Researcher: The target is the 60S ribosome subunit biogenesis protein NIP7 homolog from Mollusca.

Target sequence: MRPLTQEETNTFFDKLSKYIGENIKLLIDRQDGTYCFRLHKDRVYYMSEEQLKIGSSAAGECLVSIGSCFGKFTKSGKFHLHITALDYLAPYAKHKVWLKSSAEQQFLYGHHIMKSGLGRITESTEQYQGVIVYNMNDLPLGFGVAAKSTLACRNCDPMTIVVFHQADTGQYIREEDTLT

Starting binder sequence: MSAAERRFQRLIRAAERRGLDVEVFEDNGSRWVSVSPRGASESLFLFADISPRTAYPYLRELIRFHLQ

The two are predicted to dock like this:
């Protein structure tokens, strides 16, 4: 594992900030210690500095996966968040959407959110802002990207896309079903 | 090889001609499709574990959205 470069850090933090803004520093300076992000084979892992120190000492130059994966850099240099980041983003969510029950299953299968399936949206959500997606019972379902601003969502056709899907908990659930 | 896959690949090329970056990649055994405006750091669209037949209409709608 290695530190991110400045460019990689800028790209990664820009992506995180779309969901949690300046609350990124709360992921780093936790009550139980200082945490960091490290790159391994294009994937960004989140771990404590203490875990990293122990892992480096034990493994020499060969580190095993010891952290939580936030996602992956692609060949083009973009960063894609994985569903495994949801538990770290949701507590600090700046912008949120809530789905009507009729739209929940479609979202969990990777579908965009249409206006007709939108229950609520936070005020002042801008186009292309990162949003955490909930059902009407405040259960996190995943995350996406606002296709329309809050204002535009109020004045669009029911068949208009209002959120682009990015990740959903259906992948996590499907992996658990494979184990059973 | 499948007709659905060939249609999808043609639509990817159409998206690229219209200023979208489209990446298809595997991660942890799943097929992913990512679509972004050229030069953007943010993906507007990310599919996981979806067939070309199902993904086709979503990419088409994203192209239409981008051209507005």
């Amino acid at each position: 594992m290695r530190p991110l470069t400045q460019e990689e850090t800028n790209t990664f933090f820009d992506k995180l900030s779309k969901y949690i803004g300046e609350n990124i520093k709360l992921l780093i300076d936790r009550q139980d210690g200082t945490y960091c992000f490290r790159l391994h084979k294009d994937r960004v892992y989140y771990m404590s500095e203490e875990q990293l120190k122990i892992g480096s000492s034990a493994a020499g130059e060969c580190l095993v996966s010891i952290g939580s994966c936030f996602g992956k850099f692609t060949k083009s240099g973009k960063f894609h968040l994985h569903i495994t980041a949801l538990d770290y983003l949701a507590p600090y969510a700046k912008h949120k959407v809530w789905l009507k029950s009729s739209a929940e299953q479609q979202f969990l299968y990777g579908h965009h959110i249409m206006k007709s399936g939108l229950g609520r949206i936070t005020e002042s959500t801008e186009q292309y802002q990162g949003v955490i997606v909930y059902n009407m019972n405040d259960l996190p379902l995943g995350f996406g990207v606002a296709a329309k601003s809050t204002l535009a969502c109020r004045n669009c056709d029911p068949m208009t896309i209002v959120v682009f899907h990015q990740a959903d908990t259906g992948q996590y659930i499907r992996e658990e079903d494979t184990l059973t | 090889m499948s007709a659905a896959e060939r249609r999808f690949q043609r639509l990817i090329r159409a998206a690229e001609r219209r200023g979208l970056d489209v990446e298809v990649f595997e991660d942890n055994g799943s097929r992913w499709v990512s679509v972004s405006p050229r030069g953007a750091s943010e993906s507007l669209f990310l599919f996981a574990d979806i067939s070309p037949r199902t993904a086709y209409p979503y990419l088409r709608e994203l192209i239409r959205f981008h051209l507005q």

Modeller: All structures and binding outcomes here are computed predictions, and nothing is measured.

Researcher: The first mutant changes the binder at D21->A and F45->M. D21 forms a salt bridge with target K78, while F45 grazes target H165 and Q166. What happens?

Modeller: Predicted binding is about the same, so the starting design stays. The mutant has no reliable pose, which leaves it unclear why losing the salt bridge is tolerated.

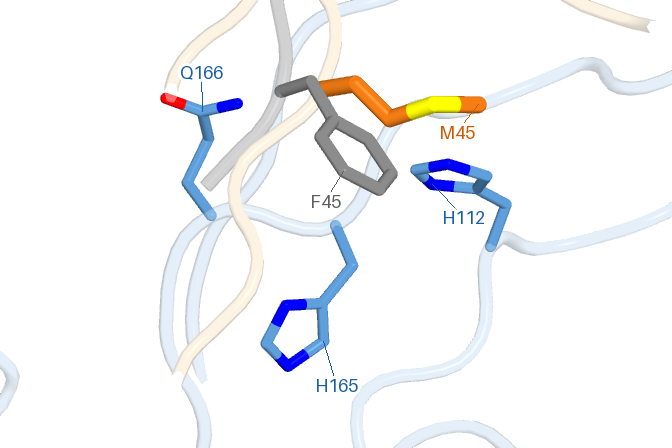
F45->M near target H112, H165 and Q166, with the old side chain gray, the new one orange and target residues blue. Throughout, dashed lines are the polar contacts of just the one model drawn; the discussion ignores those that don't recur across predictions.

Researcher: What about W32->Y and F47->Y? On the binder's second strand, W32 brushes target H82 and Q171. On its third, F47 rests against target G110.

Modeller: The pair is predicted to strengthen binding and becomes the best design so far. Y32 packs against target H80, Y47 only skims target G110 and H112, and binder D27 gains a hydrogen bond to H80. The smaller ring at 32 may fit better beside that histidine, though neither change is isolated.

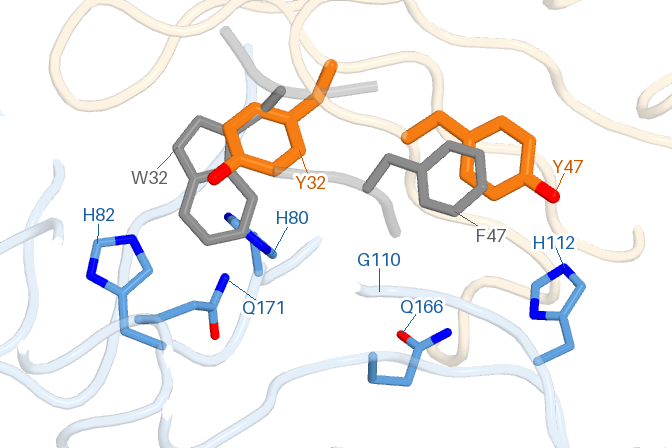
W32->Y and F47->Y with target H80, H82, G110 and H112.

Researcher: Building on that, take F25->N and A40->D. F25, on the first strand, lies against target T74 and H80, and the loop backbone at A40 hydrogen-bonds to target K78.

Modeller: These are predicted to weaken binding and are dropped. The pose is uncertain. Asparagine may be too short to reach T74, but the new charge at 40 could also be responsible.

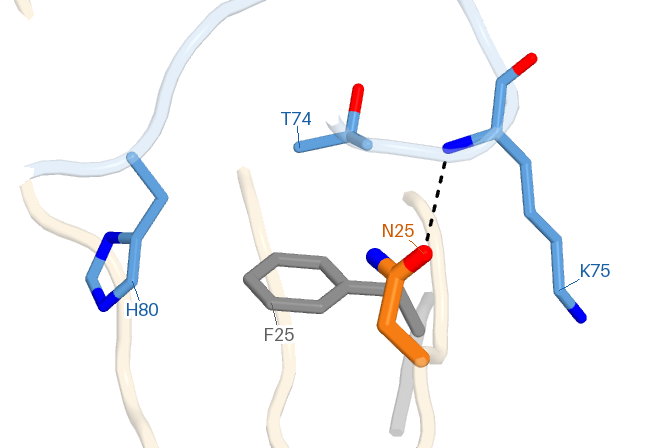
F25->N beside target T74, K75 and H80.

Researcher: And E23->Y with N28->R? E23, also on the first strand, hydrogen-bonds to target T74 and S76 and to the backbone of K75 and S76. Loop residue N28 hydrogen-bonds to target E175.

Modeller: This is predicted to weaken binding greatly, and no dependable pose emerges. Tyrosine probably cannot replace a carboxylate that accepts several hydrogen bonds, and arginine might be repelled by target R43.

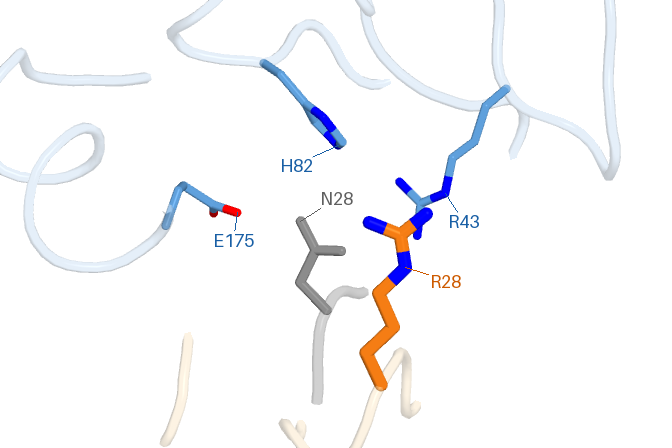
N28->R laid onto the earlier design's pose, near target R43, H82 and E175.

Researcher: How about G39->S and E42->Q, in the loop before the third strand? G39 has no lasting contact. E42 touches target K15, K18 and V145 and hydrogen-bonds to Y19.

Modeller: Predicted binding hardly moves, so neither is kept. S39 stays free, while Q42 hydrogen-bonds to K15 and still touches K18 and V145. The negative charge seems dispensable, even beside two lysines.

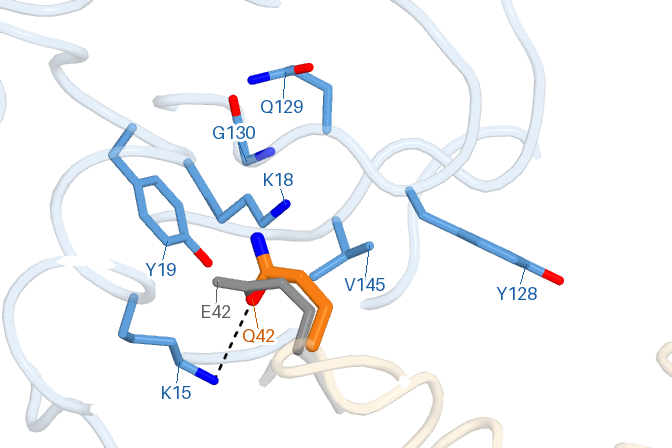
E42->Q among target K15, K18, Y19 and V145.

Researcher: Suppose E23->Y comes with L44->E. E23 bonds to the target's T74 to S76 stretch, and L44, on the third strand, sits against target Y128 and F164.

Modeller: The pair is predicted to weaken binding sharply, with no trustworthy pose. Besides the loss of E23, placing a carboxylate against aromatic rings probably costs hydration without a compensating partner.

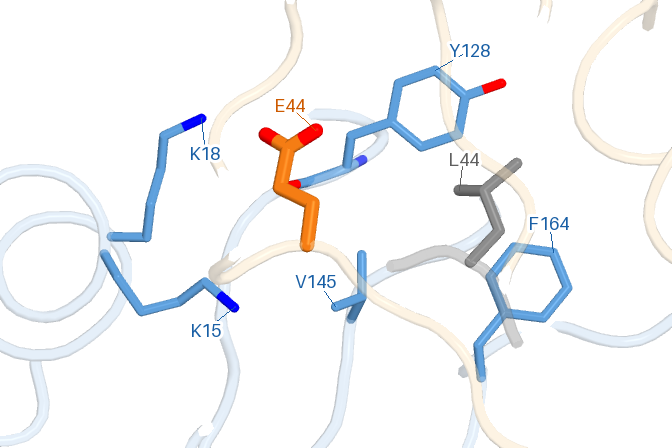
L44->E laid onto the earlier design's pose, near target Y128, V145 and F164.

Researcher: What do E23->A and E61->T do? E23 has those same bonds, and E61, on the second helix, just reaches target I161.

Modeller: They are predicted to weaken binding severely, again without a clear pose. Since small alanine fares like bulky tyrosine, lost hydrogen bonds seem a likelier cause than crowding, although T61 may contribute.

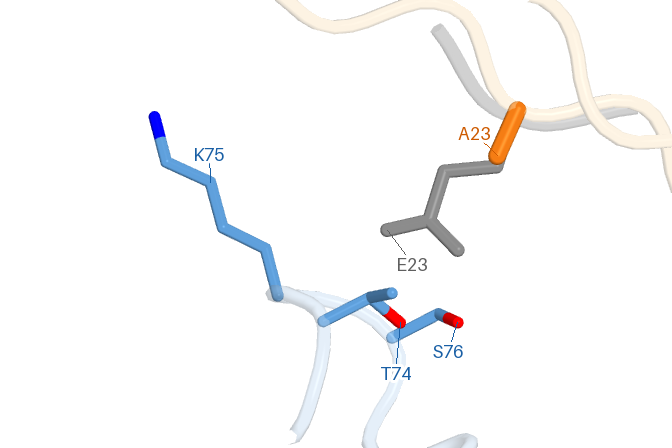
E23->A laid onto the earlier design's pose, beside target T74, K75 and S76.

Researcher: Consider E26->T and S41->D. The strand backbone at E26 hydrogen-bonds to target K72, and loop residue S41 bonds to target D14.

Modeller: Binding is predicted to stay roughly level, and the mutant is set aside. T26 keeps the backbone bond, which needs no particular side chain. D41 puts a like charge near D14, perhaps offset by new packing of binder F45 against target H80 and Q166.

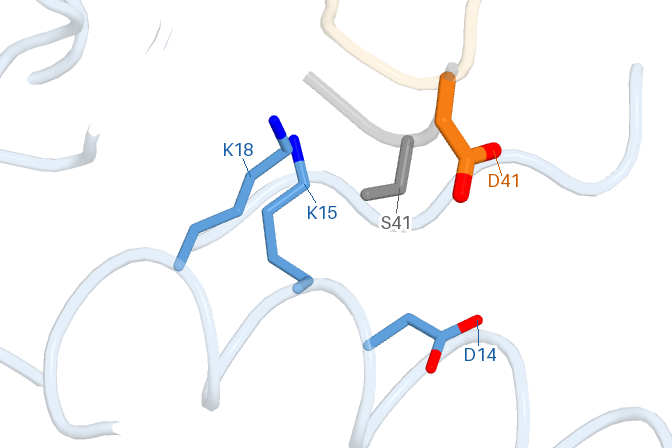
S41->D near target D14, K15 and K18.

Researcher: What if E23->Y is paired with E26->R? That replaces the partner of target T74 and S76, and the residue whose backbone meets target K72.

Modeller: This too is predicted to weaken binding heavily, leaving the pose unresolved. Y23 is the main suspect, as it gives similar results with different companions, though arginine near K72 could add repulsion.

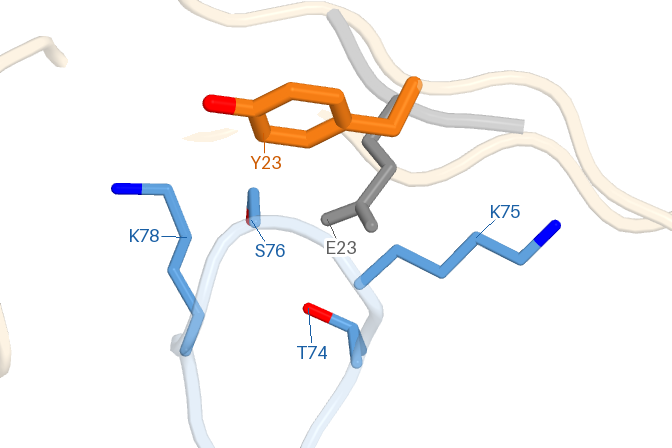
E23->Y laid onto the earlier design's pose, with target T74, K75, S76 and K78.

Researcher: How do D27->E and G39->D fare? D27, on the first strand, forms a salt bridge with target R43, touches K72 and hydrogen-bonds to H80. G39 has no steady partner.

Modeller: They are predicted to weaken binding, and the placement is unreliable. Glutamate keeps the charge, but its extra carbon may misalign it between R43 and H80. An effect of D39 cannot be excluded.

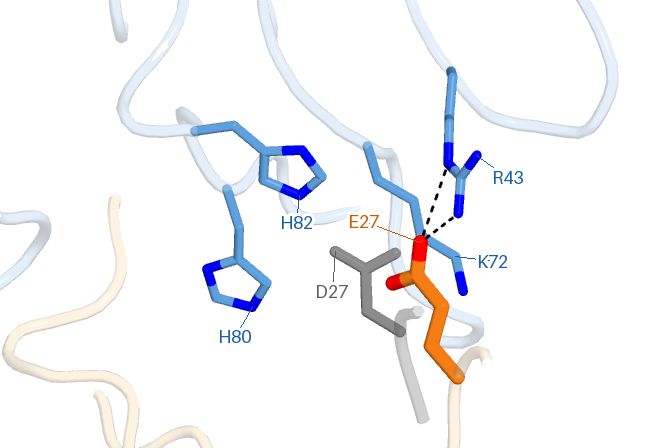
D27->E among target R43, K72, H80 and H82.

Researcher: Take L46->N and H66->L. L46, on the third strand, lies against target H80 and Q166. H66, on the second helix, grazes target Y128.

Modeller: The combination is predicted to weaken binding. N46 still touches H80 and hydrogen-bonds to Q166, L66 remains a marginal contact, and binder D27 loses its bond to H80. The new polar contact may not repay the loss of leucine's nonpolar surface.

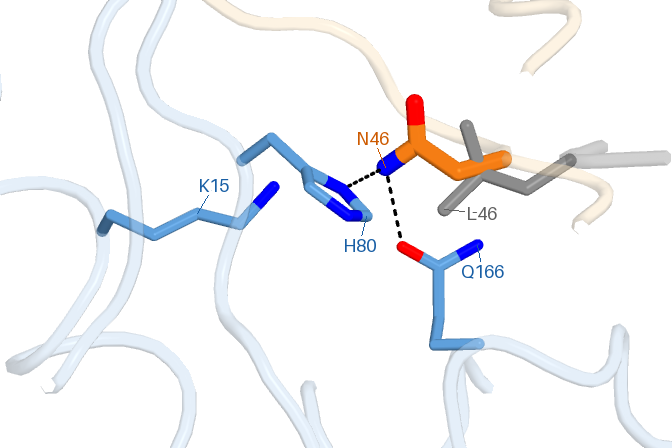
L46->N with target K15, H80 and Q166.

Researcher: And the loop changes N28->H and S43->L? N28 hydrogen-bonds to target E175, and the backbone of S43 to target Q166.

Modeller: The prediction is essentially unchanged binding, so neither carries forward. H28 nestles against target R43, H82, E175 and L179, with a backbone bond to T178, and L43 keeps the bond to Q166. The added packing may merely replace the lost hydrogen bond.

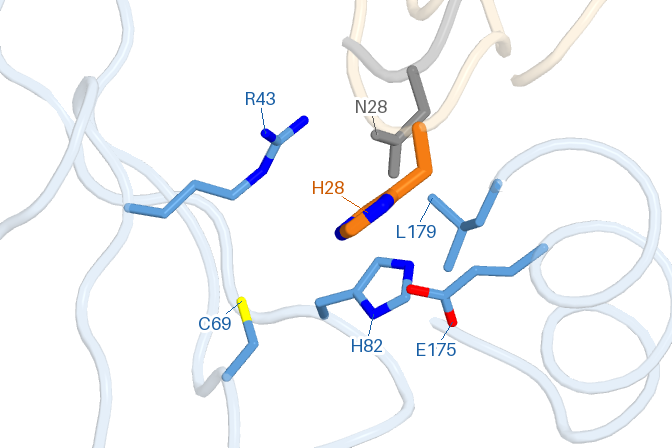
N28->H among target R43, H82, E175 and L179.

Researcher: What about F25->S with S43->H? F25 covers target T74 and H80, while S43 has its backbone bond to target Q166.

Modeller: Together they are predicted to weaken binding. H43 keeps that bond and adds contacts with target K78 and H80, but S25 loses touch with the target, and binder D27 loses its bond to H80. Serine, like asparagine, may be too short at 25.

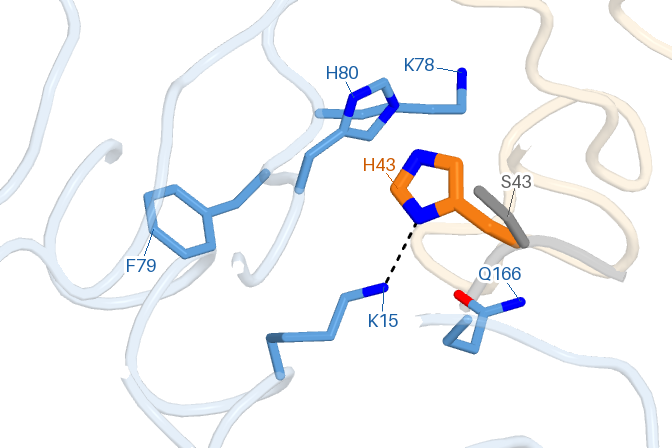
S43->H near target K78, H80 and Q166.

Researcher: Consider E23->V and L46->Q. E23 bonds to target T74 and S76, and L46 contacts target H80 and Q166.

Modeller: These are predicted to weaken binding substantially, with no convincing pose. Valine suits a strand but has no side-chain hydrogen bonds to offer, which fits the other replacements of E23. A polar residue at 46 may add to the cost.

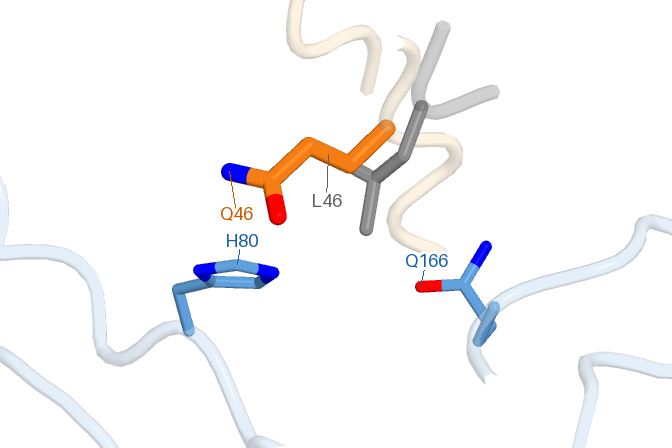
L46->Q laid onto the earlier design's pose, beside target H80 and Q166.

Researcher: How about F25->Q and H66->F? F25 rests on target T74 and H80, and H66 makes slight contact with target Y128.

Modeller: This mutant is predicted to strengthen binding greatly and becomes the best design so far. Q25 still reaches T74, and F66 packs against Y128. The pose shifts, so binder S30 and S36 gain hydrogen bonds to target E175 and K78, while E23 gives up its bonds to the target backbone. Glutamine's length and phenylalanine's aromatic face may both help, but the credit cannot be divided.

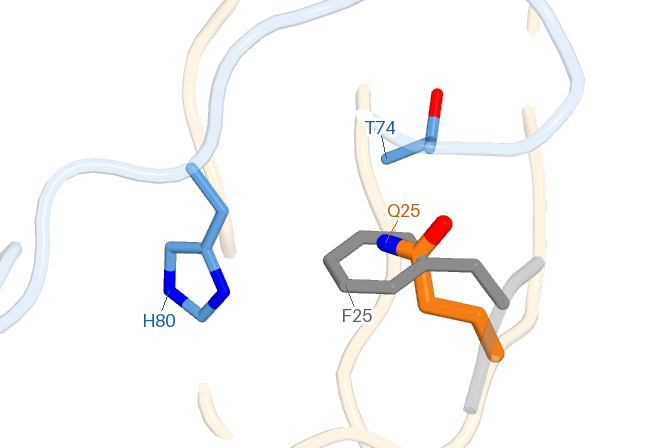
F25->Q beside target T74 and H80.

Researcher: From that design, what do T54->H and L62->N do? Both are on the second helix, T54 against target H111 and L62 against target F164.

Modeller: They are predicted to weaken binding markedly, and the pose becomes uncertain. Asparagine is probably a poor partner for the F164 ring and is less favorable in a helix. H54 might also crowd H111.

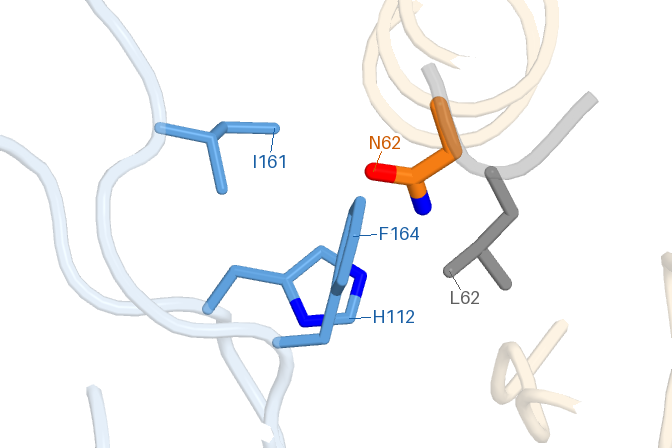
L62->N near target H112, I161 and F164.

Researcher: And D21->Q with N28->S? D21 has its salt bridge to target K78. N28 now hydrogen-bonds to target R43, H82 and T178 and touches E175 and L179.

Modeller: The pair is predicted to weaken binding by a wide margin. Neither new residue holds a contact, and binder Y47 and F65 lose target R174 and Q127, respectively. Serine is probably too short for N28's network. Losing D21 may matter less, since alanine there was tolerated, albeit in the starting design.

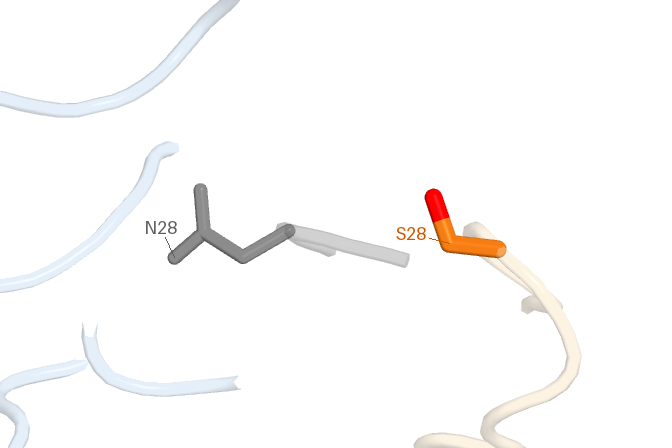
N28->S, with the old binder laid onto the new pose and no target residue close enough to draw.

Researcher: What about F45->S and L46->R, on the third strand? F45 now packs against target T74, F79 and H80, with a backbone bond to Q166. L46 only brushes target H112.

Modeller: These are predicted to weaken binding drastically. S45 keeps the backbone bond and hydrogen-bonds to H80, while R46 bonds to the backbone of target G110. The pose shifts, and although binder E23 regains its earlier bonds, D27 loses target H80 and H82, and N28 loses target R43. The new polar contacts probably cannot replace the large nonpolar side chain at 45.

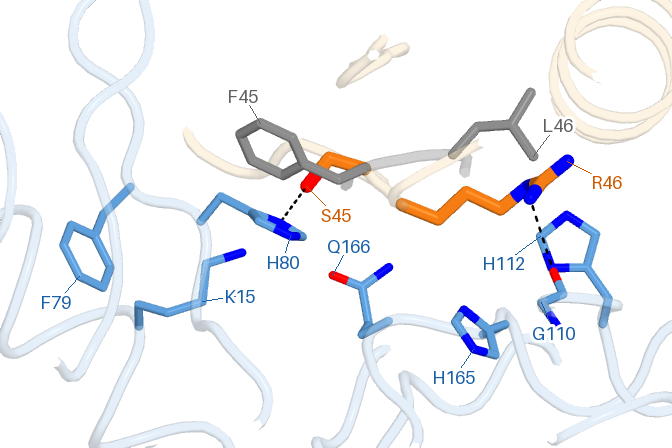
F45->S and L46->R with target F79, H80, G110 and Q166.

Researcher: Which design is best overall?

Modeller: The one carrying W32->Y, F47->Y, F25->Q and H66->F. It is predicted to bind much more strongly than the start, and its modelled interface is confident.

Final binder sequence: MSAAERRFQRLIRAAERRGLDVEVQEDNGSRYVSVSPRGASESLFLYADISPRTAYPYLRELIRFFLQ

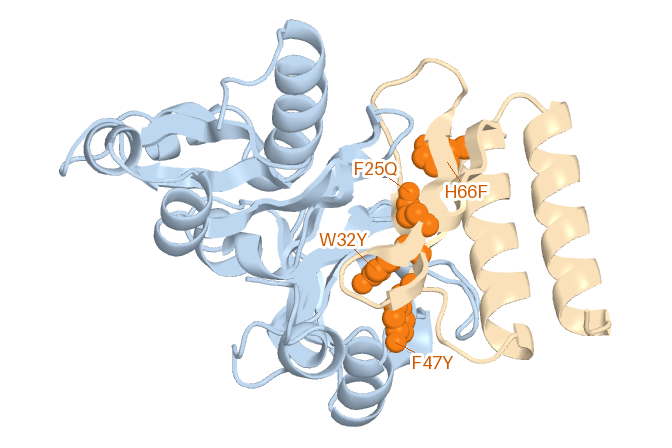
The whole final complex, with the target pale blue, the binder pale orange and side chains that differ from the start as orange spheres.

Researcher: What does this target want from a binder?

Modeller: The predictions favor precise polar contacts on one side of the interface. Binder E23 bonds to target T74 and S76, D27 to R43, H80 and H82, and N28 to R43, H82 and T178. Binder D21 pairs with target K78, and Q25 reaches T74. Tyrosines at 32 and 47 add hydrogen bonds, the first to target Q171 and E175 and the second to R174.

Elsewhere they favor nonpolar and aromatic packing. Binder F45 meets target F79 and H80, Y58 meets H111 and H112, and L44, L62, F65 and F66 cover the patch around target Y128 and F164. Binder positions 26 and 41 to 43 appear more forgiving.

Because the changes come in pairs, single-position advice is an inference. Still, the predictions argue against replacing E23, lengthening D27, putting short side chains at 25 or serine at 28, and making 44, 45, 46 or 62 polar or charged.